A phenylalanine on a helix, flanked by loops and by a strand bearing glutamine and lysine, marks the site addressed here on a bacterial RNA-binding S4 domain-containing protein. The binder is a nanobody, numbered sequentially along its chain. Nothing here has been assayed: all structures and effects on binding are model predictions.

Target sequence: MQTSQVKIATEFIKLDALLKFSGVMETGGEAKEAIQGGKVRVNGEVCTMRGKKLRPGDVVELSGVRLTVQ

Starting nanobody: EVQLVESGGGLVQAGGSLRLSCAASGFTFSINPMYWYRQAPGKEREWVAAINPNGYALYADSVKGRFTISRDNSKNTVYLQMNSLKPEDTAVYYCNVFVQISSSISRDYWGQGTQVTVSS

Backbone model:
Amino acid sequence: MQTSQVKIATEFIKLDALLKFSGVMETGGEAKEAIQGGKVRVNGEVCTMRGKKLRPGDVVELSGVRLTVQ
Amino acid sequence: EVQLVESGGGLVQAGGSLRLSCAASGFTFSINPMYWYRQAPGKEREWVAAINPNGYALYADSVKGRFTISRDNSKNTVYLQMNSLKPEDTAVYYCNVFVQISSSISRDYWGQGTQVTVSS
Repeated sequence: MQTSQVKIATEFIKLDALLKFSGVMETGGEAKEAIQGGKVRVNGEVCTMRGKKLRPGDVVELSGVRLTVQ
Repeated sequence: EVQLVESGGGLVQAGGSLRLSCAASGFTFSINPMYWYRQAPGKEREWVAAINPNGYALYADSVKGRFTISRDNSKNTVYLQMNSLKPEDTAVYYCNVFVQISSSISRDYWGQGTQVTVSS
């Protein structure tokens, strides 16, 4: 399990933007496919919503990578 | 030692433009997201823009469509192009990096800032 901390400076970041900003996904198409394909968990629960709002303390997991929003 | 040095600030009339630069050293620039913040007198420091290593950018709502963040990894430099400036953009602008020191610890580093003053 690789872990990374991703700083956001706003109240929230959308899930698809987080995956792109962290570098886990390079394109919007990759992020869309992973999210809508059920490959992404938010706080332990599968999330298929690209626009899911993530706040400091939220945890996103996919493909052996864990991102903690800071 | 991480160093961030901002430049390009100054006095400009409303509606004008300025381009800020931040020269970075002491860390691996090409793999780190870079950030711009600003602080007006008597106010809390607020985030303005961020850019990841690949050029994906995020903006505060108050500056969307007017400001553009960019980076040049070959020069270890991040930029902020500020267009359509308003008096409310008057602030000290700070460059920032959030560097992961270990698997569970990260640290913010800040520049000294550059003053931007927008007159009406």

Each design is compared with the parent sequence, the best obtained up to that point. Target residues are labelled as such; all others belong to the nanobody.

The first design, p.Ser106Phe, replaces a CDR3 serine that hydrogen-bonds to target Gln5. With this swap in place, the binder is predicted to underperform the parent sequence, which is retained. No reliable pose emerges. Phenylalanine lacks the hydroxyl and may be too bulky here.

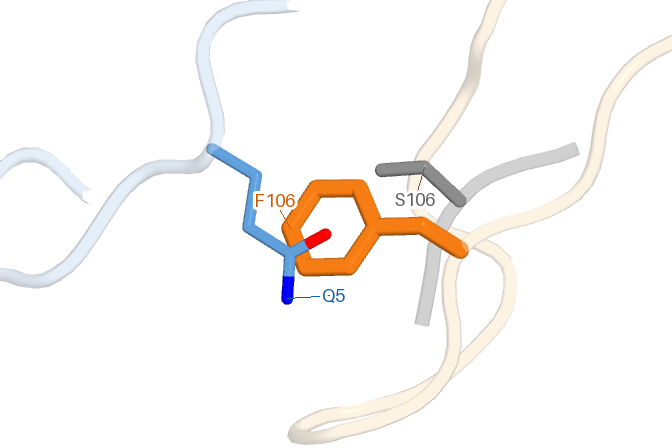
The p.Ser106Phe swap beside target Gln5, with the old side chain gray, the new one orange and target residues blue. In every panel, a dashed line is a polar contact in that particular model; some don't hold up in repeat predictions, and the text doesn't count them.

In CDR2, p.Asn54His and p.Leu58Met alter an asparagine with no stable target contact and a leucine resting against target Phe21. Swapping them in is expected to give a stronger binder, which becomes the parent sequence. His54 also lacks a stable contact, whereas Met58 reaches target Ile13 as well as Phe21. The longer, flexible chain may suit this hydrophobic patch, though neither swap is tested alone.

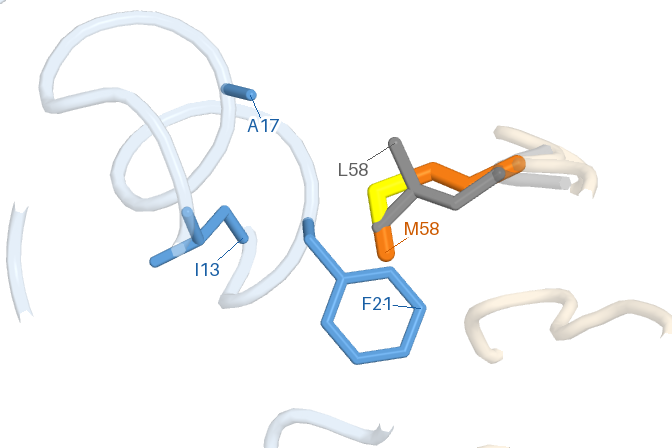
The p.Leu58Met swap with target Ile13, Ala17 and Phe21.

The next design combines p.Met58Arg, at that patch, with p.Phe98Asn and p.Ser104Asp in CDR3. Phe98 lies against target Lys7 and Gln70, and the Ser104 backbone hydrogen-bonds to target Gln5. Relative to the parent sequence, the modelled interaction is far weaker, and the swaps are dropped. The binder cannot be placed with confidence, perhaps because hydrophobic contacts have been given charged or polar side chains.

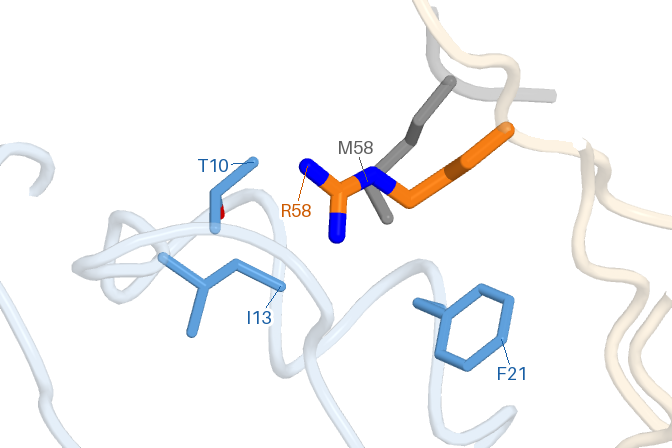
The p.Met58Arg swap with target Thr10, Ile13 and Phe21.

The pair p.Tyr56Lys and p.Ser104Thr changes the same serine and a CDR2 tyrosine that covers target Lys20 and Phe21. The screen predicts much weaker binding, so neither is kept. The pose is uncertain. Losing the ring and putting a positive charge near target Lys20 could both contribute.

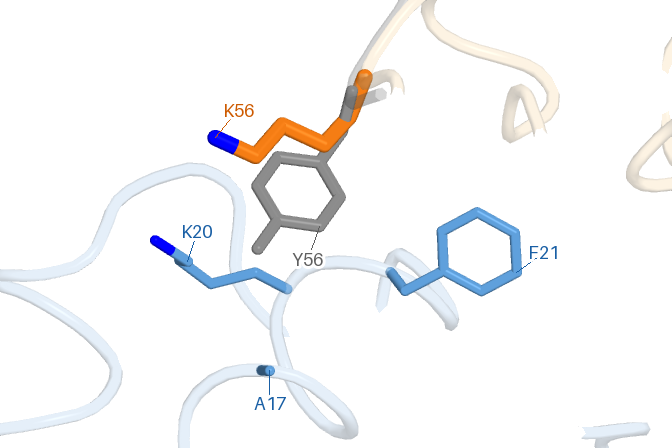
The p.Tyr56Lys swap with target Ala17, Lys20 and Phe21.

Next, p.Met58Leu reverts the methionine touching target Ile13 and Phe21, while p.Ile105Tyr replaces a CDR3 residue that grazes target Gln5. In the model, the pair probably makes little difference to binding, and the parent sequence stands. Leu58 keeps only the target Phe21 contact, and the Tyr105 backbone hydrogen-bonds to target Gln5. A loss and a gain may cancel, or both may be minor.

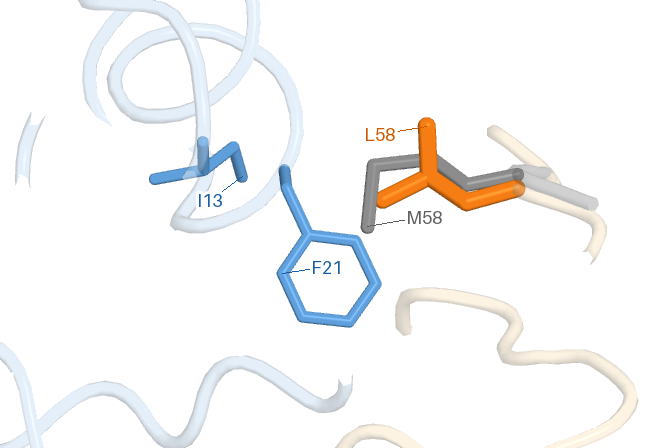
The p.Met58Leu swap with target Ile13 and Phe21.

The swap p.Phe98Leu removes the ring lying against target Lys7 and Gln70. This variant's affinity is estimated to be lower than the parent sequence's, and it is set aside. Leu98 still meets target Lys7, as framework Tyr37 now does, but misses target Gln70, and the Ser103 backbone loses its hydrogen bond to target Gln5. The larger ring seems to span the site better and may steady CDR3.

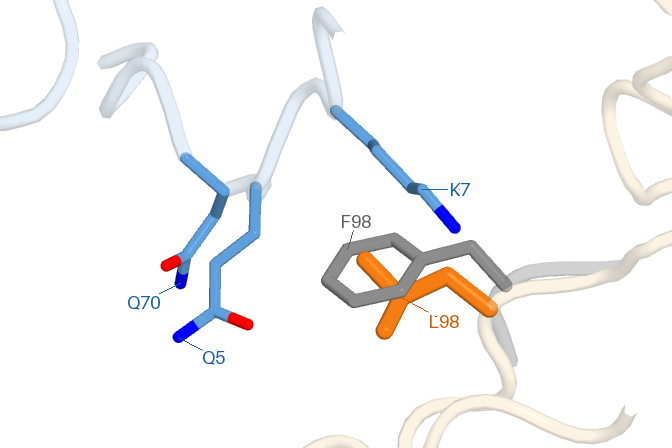
The p.Phe98Leu swap with target Gln5, Lys7 and Gln70.

Another design joins p.Ala50Asn, p.Asn52Gln and p.Asp108Thr. In CDR2, Ala50 and Asn52 touch target Phe21, and Asn52 hydrogen-bonds to the backbone of target Lys20 and Phe21. In CDR3, Asp108 forms a salt bridge with target Lys7. With these swaps, the binder is predicted to fall far behind the parent sequence, and they are discarded. No dependable pose is found; crowding at the helix and the missing charge are both plausible causes.

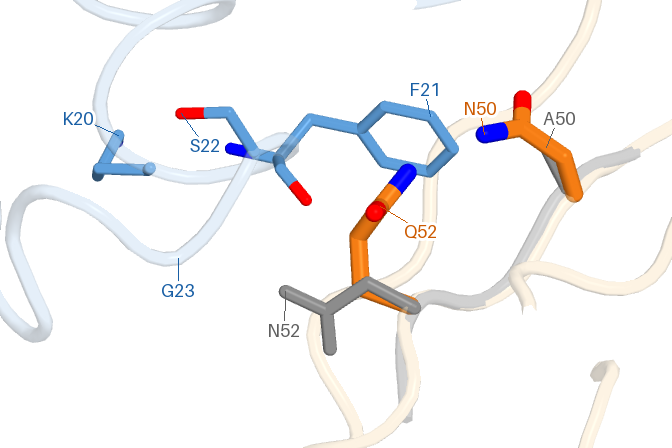
The p.Asn52Gln and p.Ala50Asn swaps, laid onto the earlier pose, with target Lys20, Phe21, Ser22 and Gly23.

The swaps p.Tyr35Gly, p.Tyr56Ile and p.Ser103Arg touch all the CDRs. Tyr35, in CDR1, sits against target Lys7 and Phe21 and hydrogen-bonds to the former's backbone. Tyr56 covers target Lys20 and Phe21, and the Ser103 backbone bonds to target Gln5. Swapping them in is expected to leave a far weaker binder, so the parent sequence remains. Its placement is unresolved, possibly because target Phe21 loses its tyrosine neighbours.

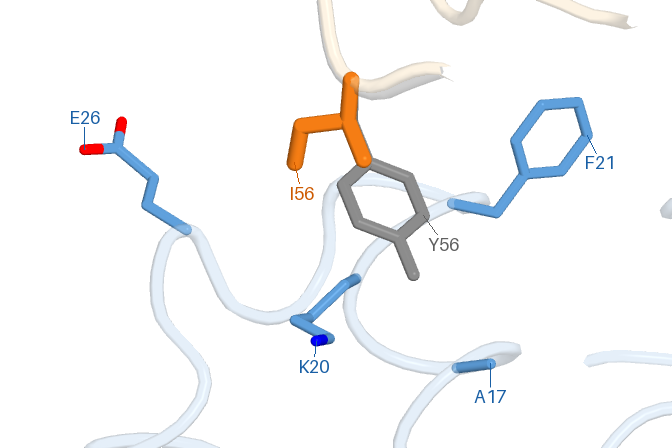
The p.Tyr56Ile swap, laid onto the earlier pose, with target Ala17, Lys20, Phe21 and Glu26.

With p.Ser106Ile, the serine bonded to target Gln5 changes again. The computed interaction is much weaker than the parent sequence's, and serine stays. As with phenylalanine, no convincing pose results, suggesting that this position needs something small or polar.

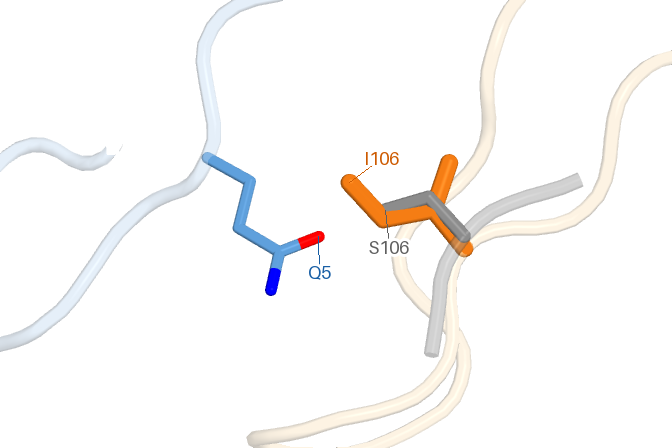
The p.Ser106Ile swap with target Gln5.

The swap p.Tyr35Leu isolates the tyrosine that contacts target Lys7 and Phe21. The screen predicts greatly weakened binding, and the swap is rejected. Leu35 makes no lasting target contact, although Asp108 gains close contact with target Lys7. Leucine is probably too short to bridge strand and helix.

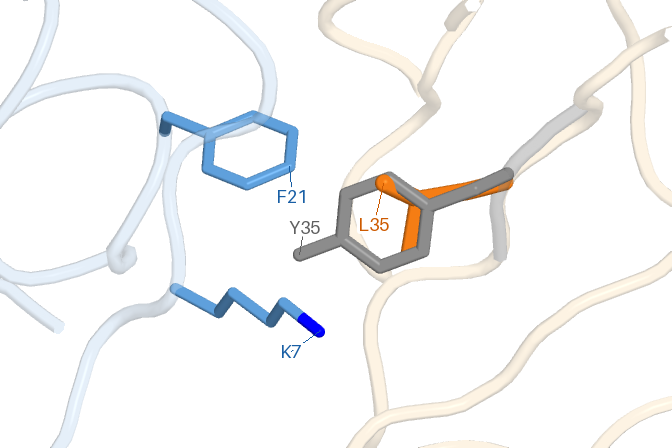
The p.Tyr35Leu swap with target Lys7 and Phe21.

That tyrosine changes again in p.Tyr35Phe, alongside p.Gln100Asn and p.Ile105His in CDR3. Gln100 hydrogen-bonds to the backbone of target Gln5, which Ile105 only brushes. By the model, the combination probably improves binding, and it becomes the parent sequence. Phe35 gives up the hydrogen bond but retains target Lys7 and Phe21 and adds target Ala9. Asn100 keeps its bond and, like Phe98, now nestles against target Gln5, while His105 remains marginal. The hydroxyl at position 35 thus seems dispensable, though the gain cannot be assigned to one swap.

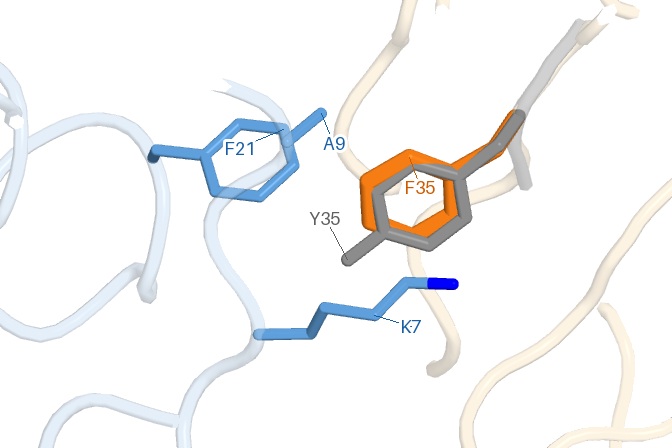
The p.Tyr35Phe swap with target Lys7, Ala9 and Phe21.

In p.Ala50Trp, p.Ile51Val and p.Asn96Trp, the alanine abuts target Phe21, the isoleucine skims it, and the CDR3 asparagine hydrogen-bonds to target Lys7. This variant's affinity is estimated to be far below the parent sequence's, and it goes no further. It has no trustworthy pose, perhaps because the tryptophans overfill the interface.

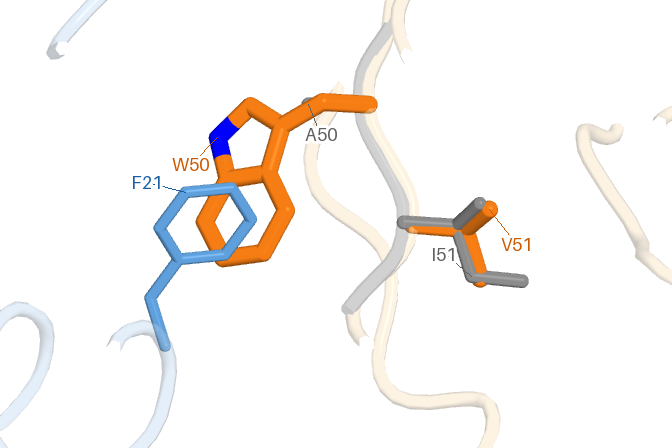
The p.Ala50Trp and p.Ile51Val swaps, laid onto the earlier pose, with target Phe21.

The swap p.Asn52Gly removes the side chain that touches target Phe21 and bonds to the backbone of target Lys20 and Phe21. With glycine in place, the binder is predicted to outbind the parent sequence by a wide margin, and so succeeds it. Gly52 itself hardly reaches target Phe21, but Pro53 now meets target Ser22 and Gly23, and His54 hydrogen-bonds to the backbone of target Gly23. The freed space or added flexibility probably lets CDR2 settle against the end of the helix.

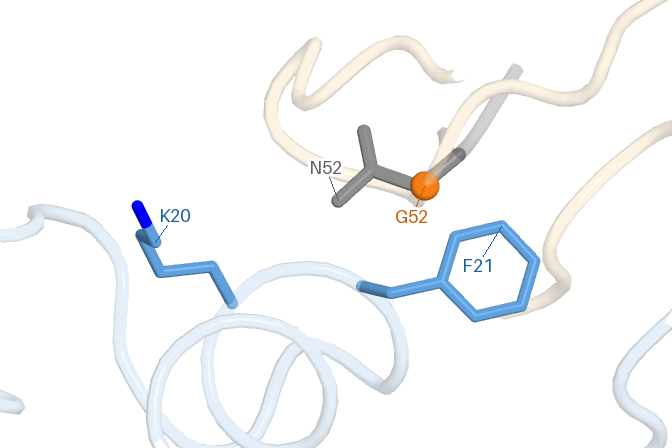
The p.Asn52Gly swap with target Lys20 and Phe21.

The design with p.Phe35Glu, p.Tyr56Leu and p.Phe98Gln replaces aromatic residues. Phe35 contacts target Lys7, Ala9 and Phe21; Tyr56, target Ala17, Lys20 and Phe21; and Phe98, target Gln5, Lys7 and Gln70. Swapping these in is expected to produce a much weaker binder, and none is adopted. No pose is well supported, consistent with the loss of broad packing surfaces.

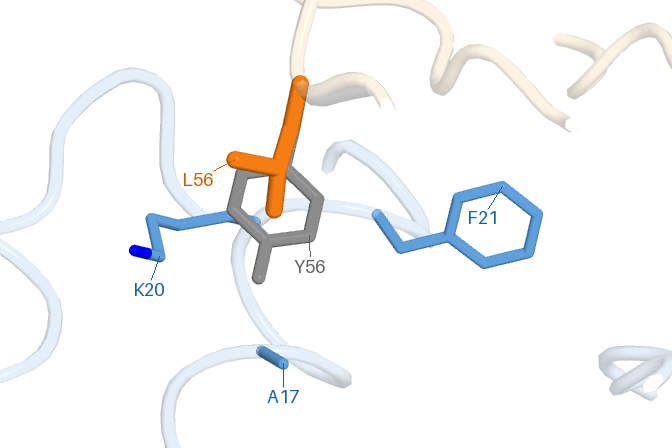
The p.Tyr56Leu swap, laid onto the earlier pose, with target Ala17, Lys20 and Phe21.

Next, p.Asp108Trp replaces the salt-bridge partner of target Lys7. Relative to the parent sequence, the modelled interaction is weaker, so aspartate stays. Trp108 leans on the lysine, but the salt bridge and the Asn96 hydrogen bond are gone. Aspartate may hold the lysine where Asn96 can reach it.

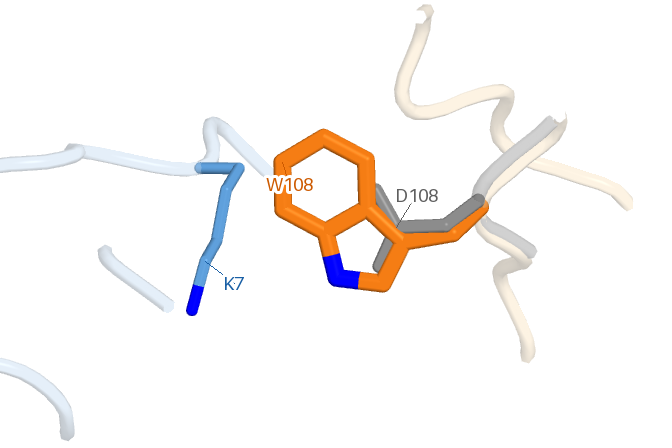
The p.Asp108Trp swap with target Lys7.

The swaps p.Ala50Phe, p.Tyr56Gln and p.Ser104Gly change the alanine beside target Phe21, the tyrosine along the target helix and a serine now only glancing target Gln5. The screen predicts far weaker binding, and the parent sequence is kept. The pose is again indeterminate; bulk at position 50 or the lost ring at 56 could be responsible.

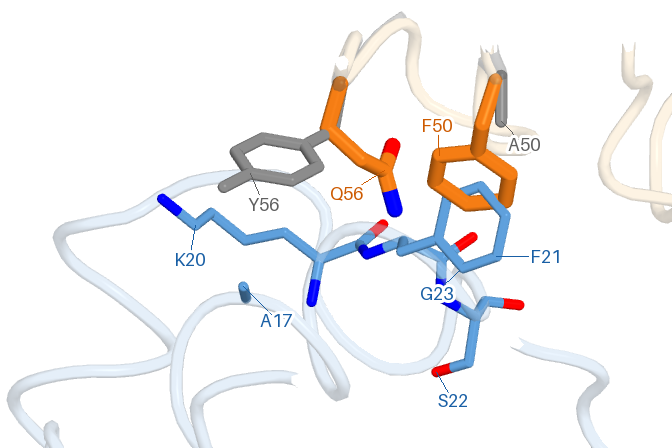
The p.Tyr56Gln and p.Ala50Phe swaps, laid onto the earlier pose, with target Ala17, Lys20, Phe21, Ser22 and Gly23.

The pair p.Tyr56Glu and p.Asp108Gly alters the ring over target Ala17, Lys20 and Phe21 and the acid paired with target Lys7. In the model, it probably impairs binding severely, and it is not retained. Glu56 forms a salt bridge with target Lys20 and still touches target Phe21, but no longer Ala17. Gly108 makes no steady contact, Asn96 loses its hydrogen bond, and Phe98 parts from target Gln5 and Gln70. The new ion pair apparently cannot offset these losses.

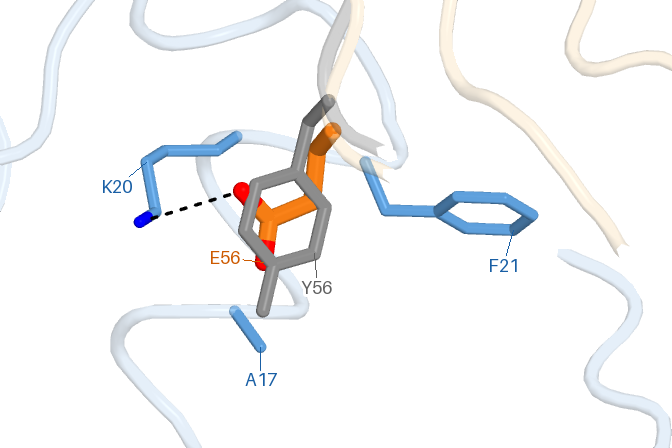
The p.Tyr56Glu swap with target Ala17, Lys20 and Phe21.

Another design carries p.Phe35Val, p.Tyr56Phe and p.Ser103Ala. Phe35 spans target Lys7, Ala9 and Phe21, Tyr56 lines the target helix, and Ser103 lightly touches target Thr3 and Gln5. Its affinity is estimated to be lower than that of the parent sequence, which stands. Phe56 and Ala103 preserve the old contacts, whereas Val35 holds none. Asp108 gains close contact with target Lys7, but Asn96 loses its bond there. The shortened side chain at 35 is the likeliest cause, as with leucine.

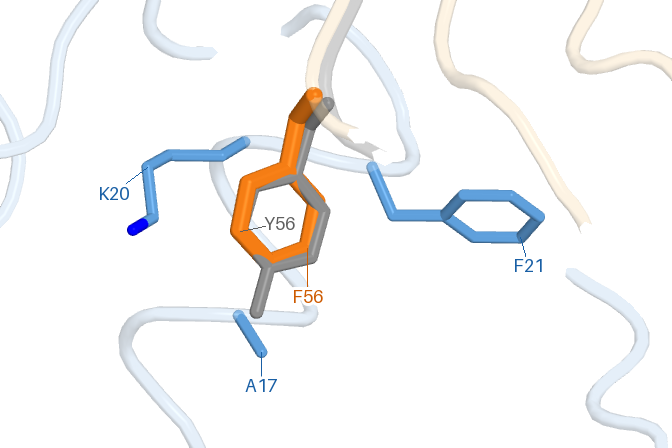
The p.Tyr56Phe swap with target Ala17, Lys20 and Phe21.

The best design overall carries p.Tyr35Phe, p.Asn52Gly, p.Asn54His, p.Leu58Met, p.Gln100Asn and p.Ile105His. It is predicted to bind far better than the starting nanobody, through a confidently modelled interface.

Its sequence: EVQLVESGGGLVQAGGSLRLSCAASGFTFSINPMFWYRQAPGKEREWVAAIGPHGYAMYADSVKGRFTISRDNSKNTVYLQMNSLKPEDTAVYYCNVFVNISSSHSRDYWGQGTQVTVSS

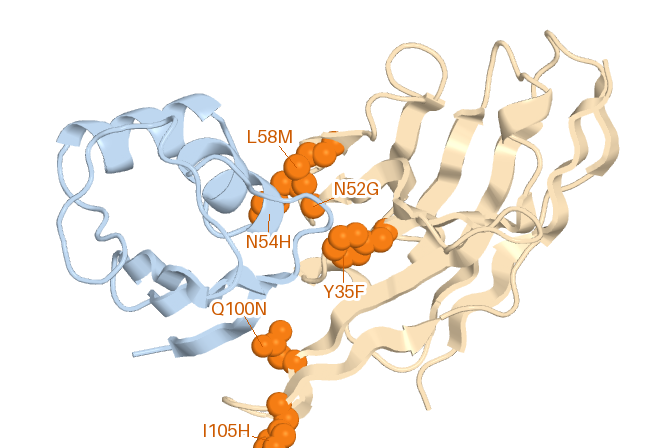
The whole final complex, with the target pale blue, the binder pale orange and side chains that differ from the start as orange spheres.

The predictions favor a hydrophobic surround for target Phe21: an aromatic ring at 35, together with Pro33, a small residue at 50, a ring at 56 and methionine or leucine at 58, although the evidence for the last three positions comes only from combined swaps. Beside them, framework Trp47 covers target Ala9 and Thr10. Glycine is favored at 52, apparently bringing Pro53 and His54 to target Gly23. Along the target strand, the predictions favor Asp108 and Asn96 at target Lys7, phenylalanine at 98 reaching across to target Gln70, and the polar Asn100 and Ser106 at target Gln5. They disfavor shrinking the rings at 35 or 98, removing the charge at 108, placing large hydrophobic groups at 106 and, less certainly, adding bulk at 50 or replacing the ring at 56 with a non-aromatic side chain.